A helical minibinder against a sigma-70 region 4 protein

The starting design is a 71-residue minibinder of three helices, which lays its middle helix across the helical surface of an RNA polymerase sigma-70 region 4 domain-containing protein from Geodermatophilaceae. All structures and binding effects described here are computed, and none is measured.

Target sequence: MEPHDRPDHQVRTGGEPAGDDPPLRALAELVAVAEQMAEVTALIREHAAQIRACRREDLPYRDIVLRENRPLIVEVLTDATARFEAAGTRFRQAKAAALREEGMTLEEIGALFGLTRQRISRLLQDARDAAQET

Starting binder sequence: MSLTVQEYKEILEERLKRARGLLDDGDATQEEKIEAYFDVFLAVAPWLAAELGEDPEEAYDEAREEVEAIR

The predicted pose of the binder on its target:
């Protein structure tokens, strides 16, 4: 039990919303992409229902594949996973960059992330390179 | 005890690597590709919760219920 009761539970460390906070902006993008991945999961449910209906009519599996609309579900999955990976990378880059700007050393950031100093150095370099690519 | 944020991230990275390999494999079945996607989805939920300071095990359980409802 903490001896200090919190009279309010809301953001005591951040204060301001995502608009001027690059890590929070990147997090909002990551959450939005994660929500798109949930939509893909729902699409799989619809696709399964379609396959079951075709099988009930004795359509061979090869003909079901030929009727599948473009883009194919596997193409949608490939795109969704790639977008999520990119968004997650940008979030961790932005978080690391913010910590560096607050004065943490590469070793300290590494300890926080569970990564080596060298991996943090690479992450920060990639963040700088990405910012220049706009 | 829960894993660290980095440990959840490493699980996600391994599943993303496997999914990309299967999605590019001309011999992989559609079922294998879909299951690999589900494995990614199940790794995303706890990792995102851990990054947000939320309960990663609860997030995993909710995501697993969604996947099972589809199967």
């Amino acid at each position: 039990m903490e001896p200090h009761d919190r009279p309010d539970h809301q953001v005591r460390t951040g204060g301001e919303p995502a608009g001027d906070d690059p890590p929070l902006r990147a997090l909002a993008e990551l959450v939005a992409v994660a929500e798109q991945m949930a939509e893909v999961t729902a699409l799989i449910r619809e696709h399964a229902a379609q396959i079951r209906a075709c099988r009930r009519e004795d359509l061979p599996y090869r003909d079901i594949v030929l009727r599948e609309n473009r883009p194919l579900i596997v193409e949608v999955l490939t795109d969704a996973t790639a977008r999520f990976e990119a968004a997650g990378t940008r979030f961790r880059q932005a978080k690391a960059a913010a910590l560096r700007e607050e004065g943490m050393t590469l070793e300290e950031i590494g300890a926080l992330f569970g990564l080596t100093r060298q991996r943090i150095s690479r992450l920060l370099q990639d963040a700088r390179d990405a910012a220049q690519e706009t | 005890m829960s894993l660290t944020v980095q440990e959840y991230k490493e699980i996600l990275e391994e599943r993303l690597k496997r999914a990309r390999g299967l999605l590019d494999d001309g011999d992989a079945t559609q079922e294998e590709k879909i299951e690999a996607y589900f494995d990614v989805f199940l790794a995303v939920a706890p990792w995102l919760a851990a990054e947000l300071g939320e309960d990663p095990e609860e997030a995993y359980d909710e995501a697993r219920e969604e996947v099972e409802a589809i199967r």

Along the middle helix, the binder's I34, Y37 and F38 gather around target I44, while its V44, W47, L48 and L52 cover a hydrophobic stretch that includes target M37, F84, L30 and L27. The first helix runs past target L77, F84 and E85, with a salt bridge from binder R20 to E85. The third helix meets target T41 and R45.

The first round tries Y37K/L52F, which is a poorer predicted binder than the start and has no reliable pose. Binder Y37 lies among target M37, V40, I44, L77 and T81, hydrogen bonding to T41 and the backbone of M37. Lysine would bring a charge into this largely nonpolar site, while phenylalanine adds bulk where binder L52 meets target L27.

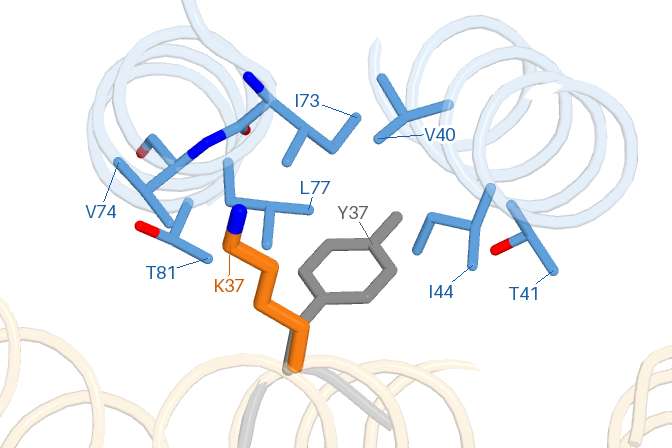
Y37K near target V40, T41, I44 and L77, with the old side chain gray, the new one orange and target residues blue. Here and below, any dashes link polar atoms that lie close in one sampled model; the text counts only contacts that most of the models share.

With Q6E/L23S, computed binding goes down. In the first helix, binder Q6 hydrogen bonds to target R92 and rests against F113, G114 and L115, while binder L23 covers target L77 and T78. Glutamate might pair with the arginine, but serine gives up most of leucine's nonpolar surface. The variant cannot be placed with confidence, so neither effect can be checked.

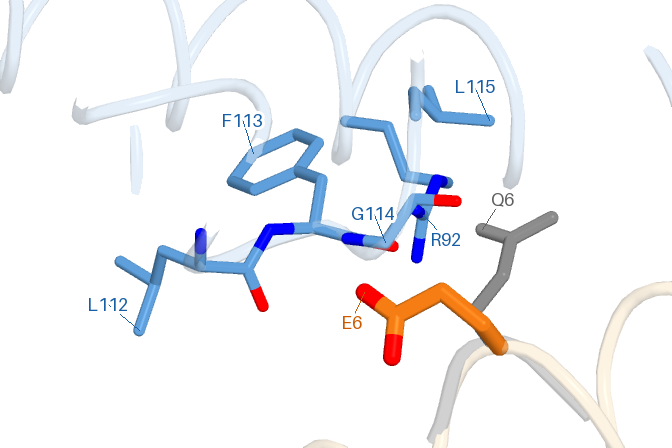
Q6E beside target R92, F113, G114 and L115.

L23I/Q30A ranks lower than the start, and its placement is uncertain. Isoleucine keeps the size of binder L23 but branches nearer the backbone, which may alter the fit against target L77. Alanine cannot make the hydrogen bond that binder Q30, early in the middle helix, forms with target H47.

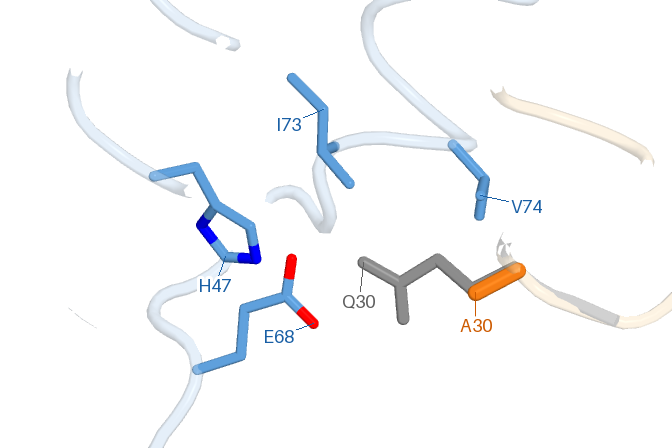
Q30A with target H47, E68, I73 and V74.

The pair K9R/L16M is computed to be unfavorable. Binder K9 sits close to the like charge of target R92, and arginine would leave that repulsion in place. Methionine is a more flexible replacement for binder L16, which lies against target T81 and E85. Both substitutions are conservative, and the contacts offer no clear reason why the pose becomes doubtful.

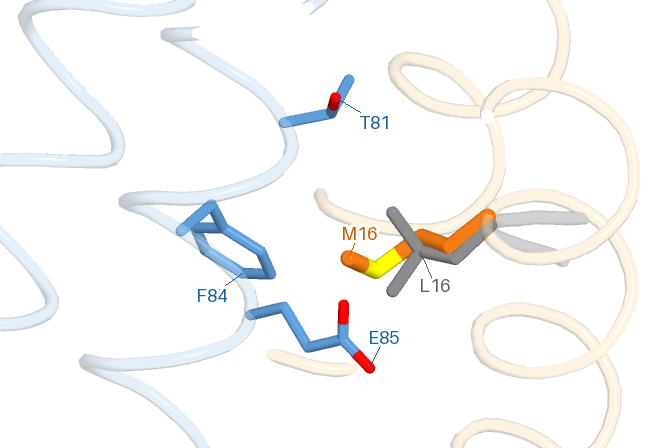
L16M near target T81, F84 and E85.

L23I returns in L23I/E51M, a poorer predicted binder without a settled pose. Binder E51, late in the middle helix, touches target F91 and forms salt bridges with R92 and K95. Methionine could keep the nonpolar contact but neither ion pair. That is a plausible cost, although the change at binder position 23 may contribute too.

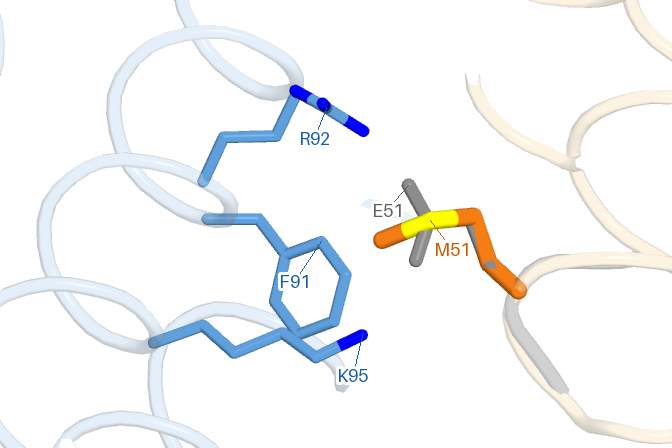
E51M facing target F91, R92 and K95.

For Y37H/E51L, computed binding falls, and no dependable arrangement emerges. Histidine retains a ring at binder position 37, but a smaller, more polar one that would probably cover less of target M37, I44 and L77. Leucine at binder position 51 leaves target R92 and K95 without their acidic partner.

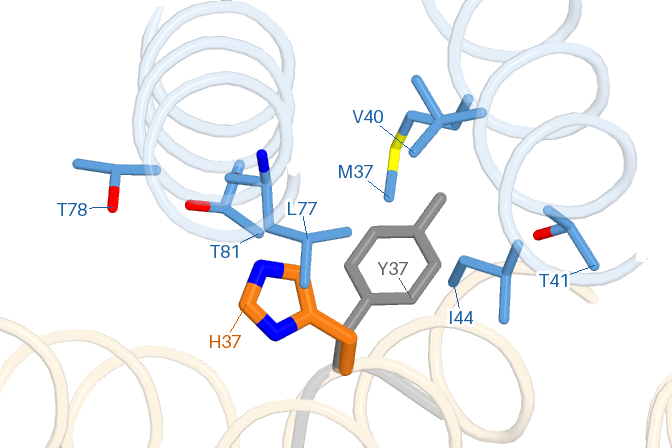
Y37H among target M37, V40, T41, I44 and L77.

Q30R/E51L also ranks lower. Arginine puts a long, positive side chain where binder Q30 hydrogen bonds to target H47, and leucine again removes the charge behind the salt bridges to target R92 and K95. Polar contacts at both ends of the middle helix are thus at risk, and the model finds no convincing fit.

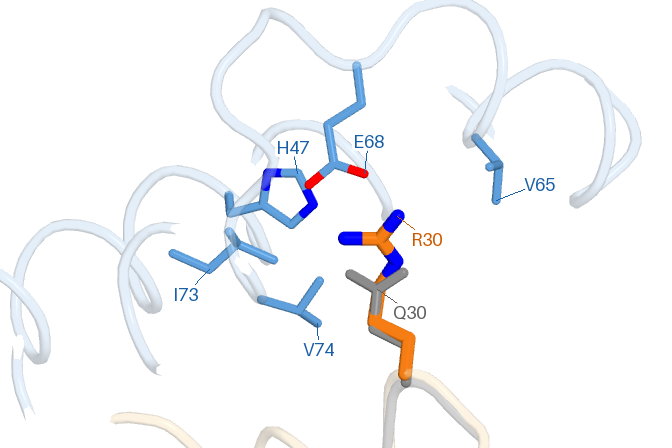
Q30R near target H47, E68, I73 and V74.

The next round, Q30D/A45R, is computed to be unfavorable and leaves the pose unresolved. Aspartate is shorter than binder Q30 and may fail to reach target H47, while bringing a negative charge into the neighborhood of target E68. Binder A45 has no consistent contact with the target, so the old contacts say little about the arginine.

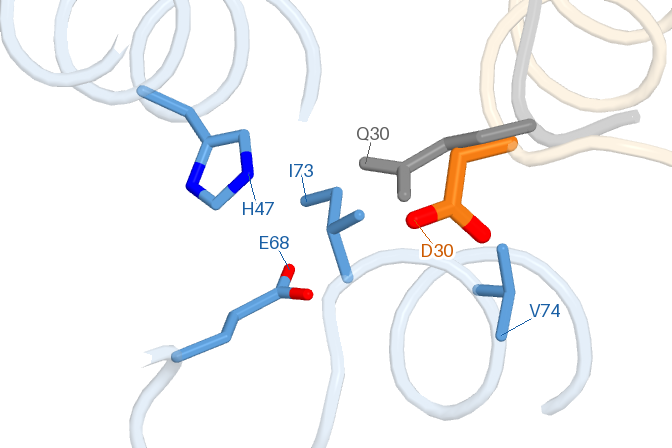
Q30D beside target H47 and E68.

F41M/L52R is a poorer predicted binder, again of uncertain orientation. Binder F41 only grazes target A38 and T41, so methionine has little direct contact to disturb. Arginine would set a charged group where binder L52 meets hydrophobic target L27, the more obvious chemical mismatch of the two.

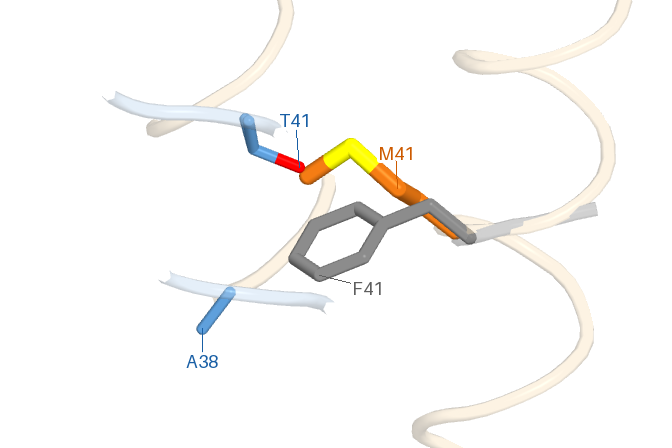
F41M near target A38 and T41.

With Y37W/F38L, computed binding goes up sharply, and this becomes the best design so far. Binder W37 keeps tyrosine's contacts with target M37, V40, I44 and L77, rests against T41 and reaches A80. A hydrogen bond to target T81 replaces those to T41 and the M37 backbone. Binder L38 touches target I44, as phenylalanine did.

Elsewhere, binder L16 gains contact with target F84, binder R20 lies closer along target E85, and binder Q30 meets target V74. Binder L23 loses target T78, and binder I70 loses target T41. The broad indole probably fills the site better while still supplying a hydrogen bond donor, and the smaller neighbor may give it room, but their shares cannot be separated. Both substitutions are carried forward.

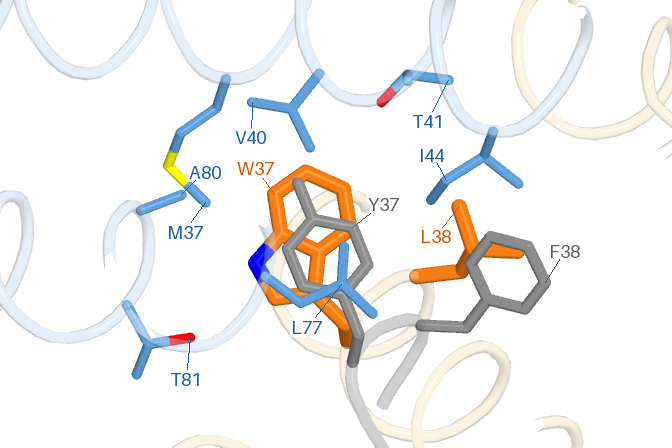
Y37W/F38L with target M37, V40, T41, I44, L77, A80 and T81.

E66I/I70V ranks far lower than the best design so far, with no trustworthy pose. In the third helix, binder E66 makes a backbone hydrogen bond to target R45, and binder I70 lies against target I44 and R45, with a backbone hydrogen bond to R52. The pair removes an acid near an arginine and shortens a packing side chain. Both new residues also branch close to the backbone, which can strain a helix.

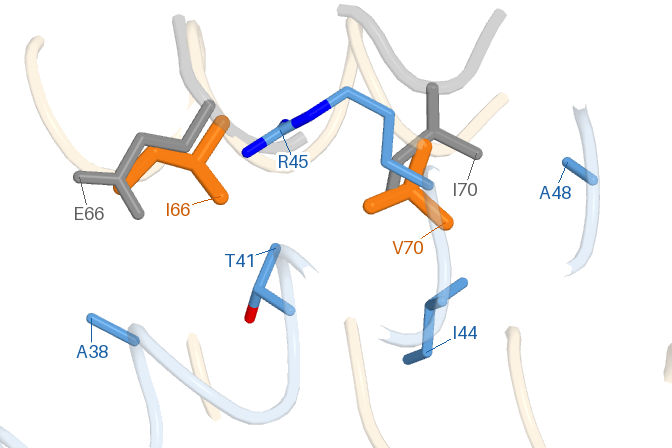
E66I/I70V near target T41, I44, R45 and A48.

F41L/R71Y is computed to be strongly unfavorable. In the best design so far, binder F41 sits against target M37, A38 and T41, a patch that leucine might cover less fully. Binder R71, at the end of the chain, only brushes target R52. The variant's position is uncertain, and either substitution could be responsible.

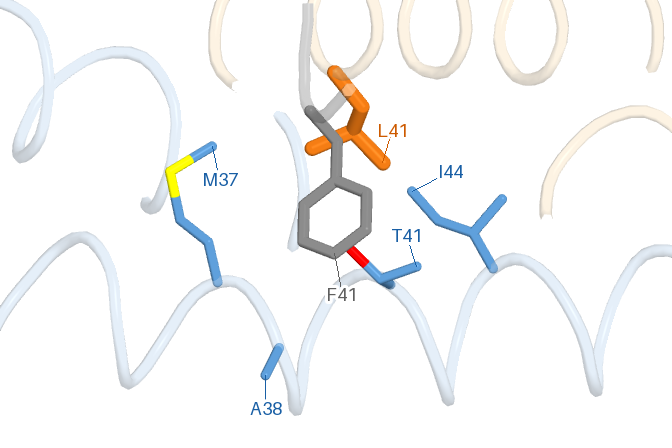
F41L beside target M37, A38, T41 and I44.

Computed binding drops steeply with L16H/W37L, and the model no longer settles on a complex. Histidine puts a polar ring where binder L16 meets target F84 and E85. Leucine at binder position 37 stays hydrophobic, but is much smaller than tryptophan and cannot hydrogen bond to target T81.

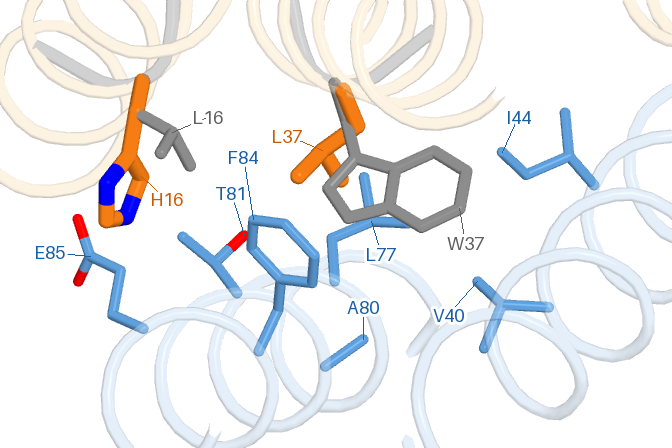
L16H/W37L with target I44, L77, T81, F84 and E85.

Q30D/I70A is a much poorer predicted binder and lacks a credible pose. Binder Q30 now combines its hydrogen bond to target H47 with packing against I73 and V74, which the shorter, charged aspartate may not preserve. Alanine strips away most of the side chain that binder I70 lays on target I44 and R45.

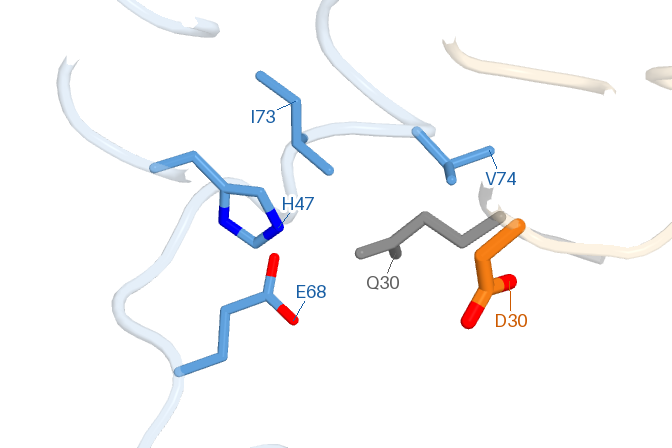
Q30D near target H47, I73 and V74.

W37F/L38F ranks much lower, and its binding mode is unclear. It restores the binder's original F38, beside target I44, and leaves a smaller ring at position 37 with no donor for target T81. An aromatic residue there is apparently not enough by itself, though the reversal at position 38 may share the blame.

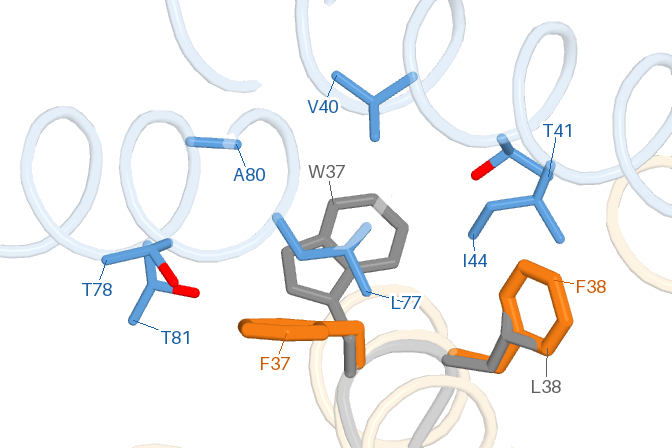
W37F/L38F among target V40, I44, L77, A80 and T81.

L23Y/E51R is computed to be highly unfavorable, with no secure placement. Tyrosine is considerably bulkier than binder L23 and may crowd target L77. Binder E51 touches target F91 and pairs with K95, so arginine would turn an attraction into a likely repulsion.

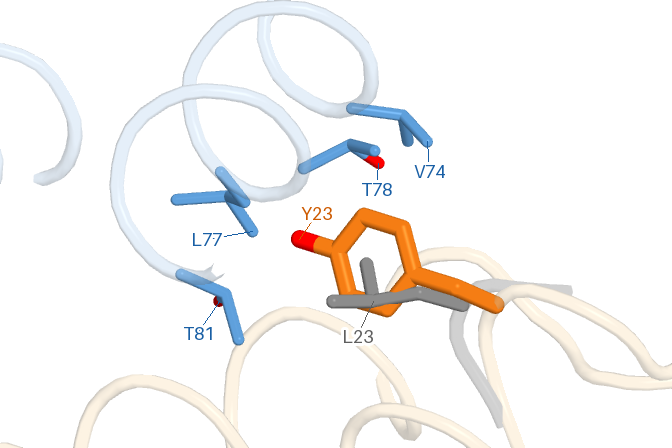
L23Y beside target V74, L77, T78 and T81.

With L52I/A69E, computed binding goes up, and both substitutions are kept. Binder I52 stays against target L27 but gives up leucine's contact with V31. In the third helix, binder A69 scarcely reached target R45, whereas E69 lies along it and forms a salt bridge. The new ion pair is an appealing explanation, although neither substitution is tested alone.

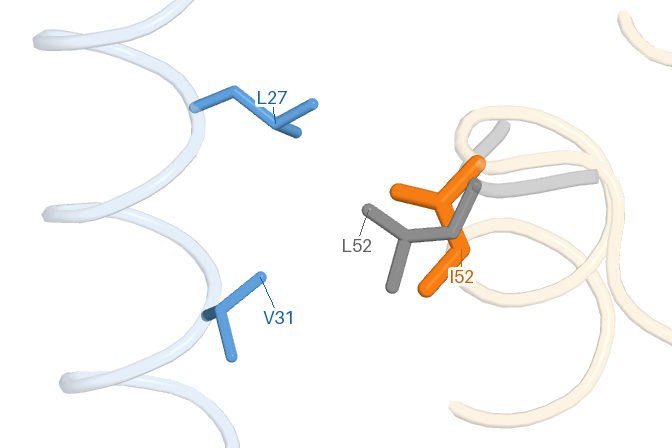
L52I near target L27 and V31.

The best design overall carries Y37W/F38L/L52I/A69E. It is a far better predicted binder than the start, and its interface is modelled with confidence.

Final binder sequence: MSLTVQEYKEILEERLKRARGLLDDGDATQEEKIEAWLDVFLAVAPWLAAEIGEDPEEAYDEAREEVEEIR

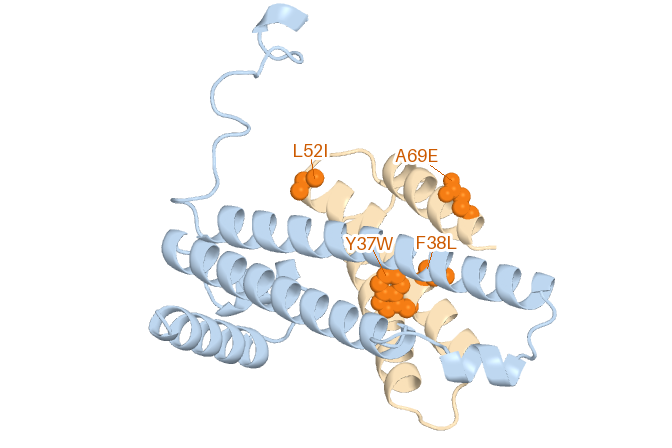
The final complex, with the target pale blue, the binder pale orange and side chains that differ from the start as orange spheres.

Against this target, the predictions favor a hydrophobic middle helix centered on binder W37, a large ring that spans target M37, V40, I44, L77 and A80 and hydrogen bonds to T81, with leucine beside it at position 38. Nonpolar binder residues extend the contact: F41 on target A38 and T41, V44 and W47 on target F84, L48 and I52 on target L30 and L27, L16 and L23 on target F84 and L77, and I70 on target I44. Around them, the predictions favor matched polar partners, with binder Q30 at target H47, binder R20 at target E85, and binder E51 and E69 at target K95 and R45.

They disfavor variants with a smaller or charged residue at binder position 37, a bulky or charged one at 52, a shortened one at 70, no acid at 51, or a replacement for L16, L23, Q30 or F41. Because every substitution is tried in a pair, these preferences are inferences about single positions.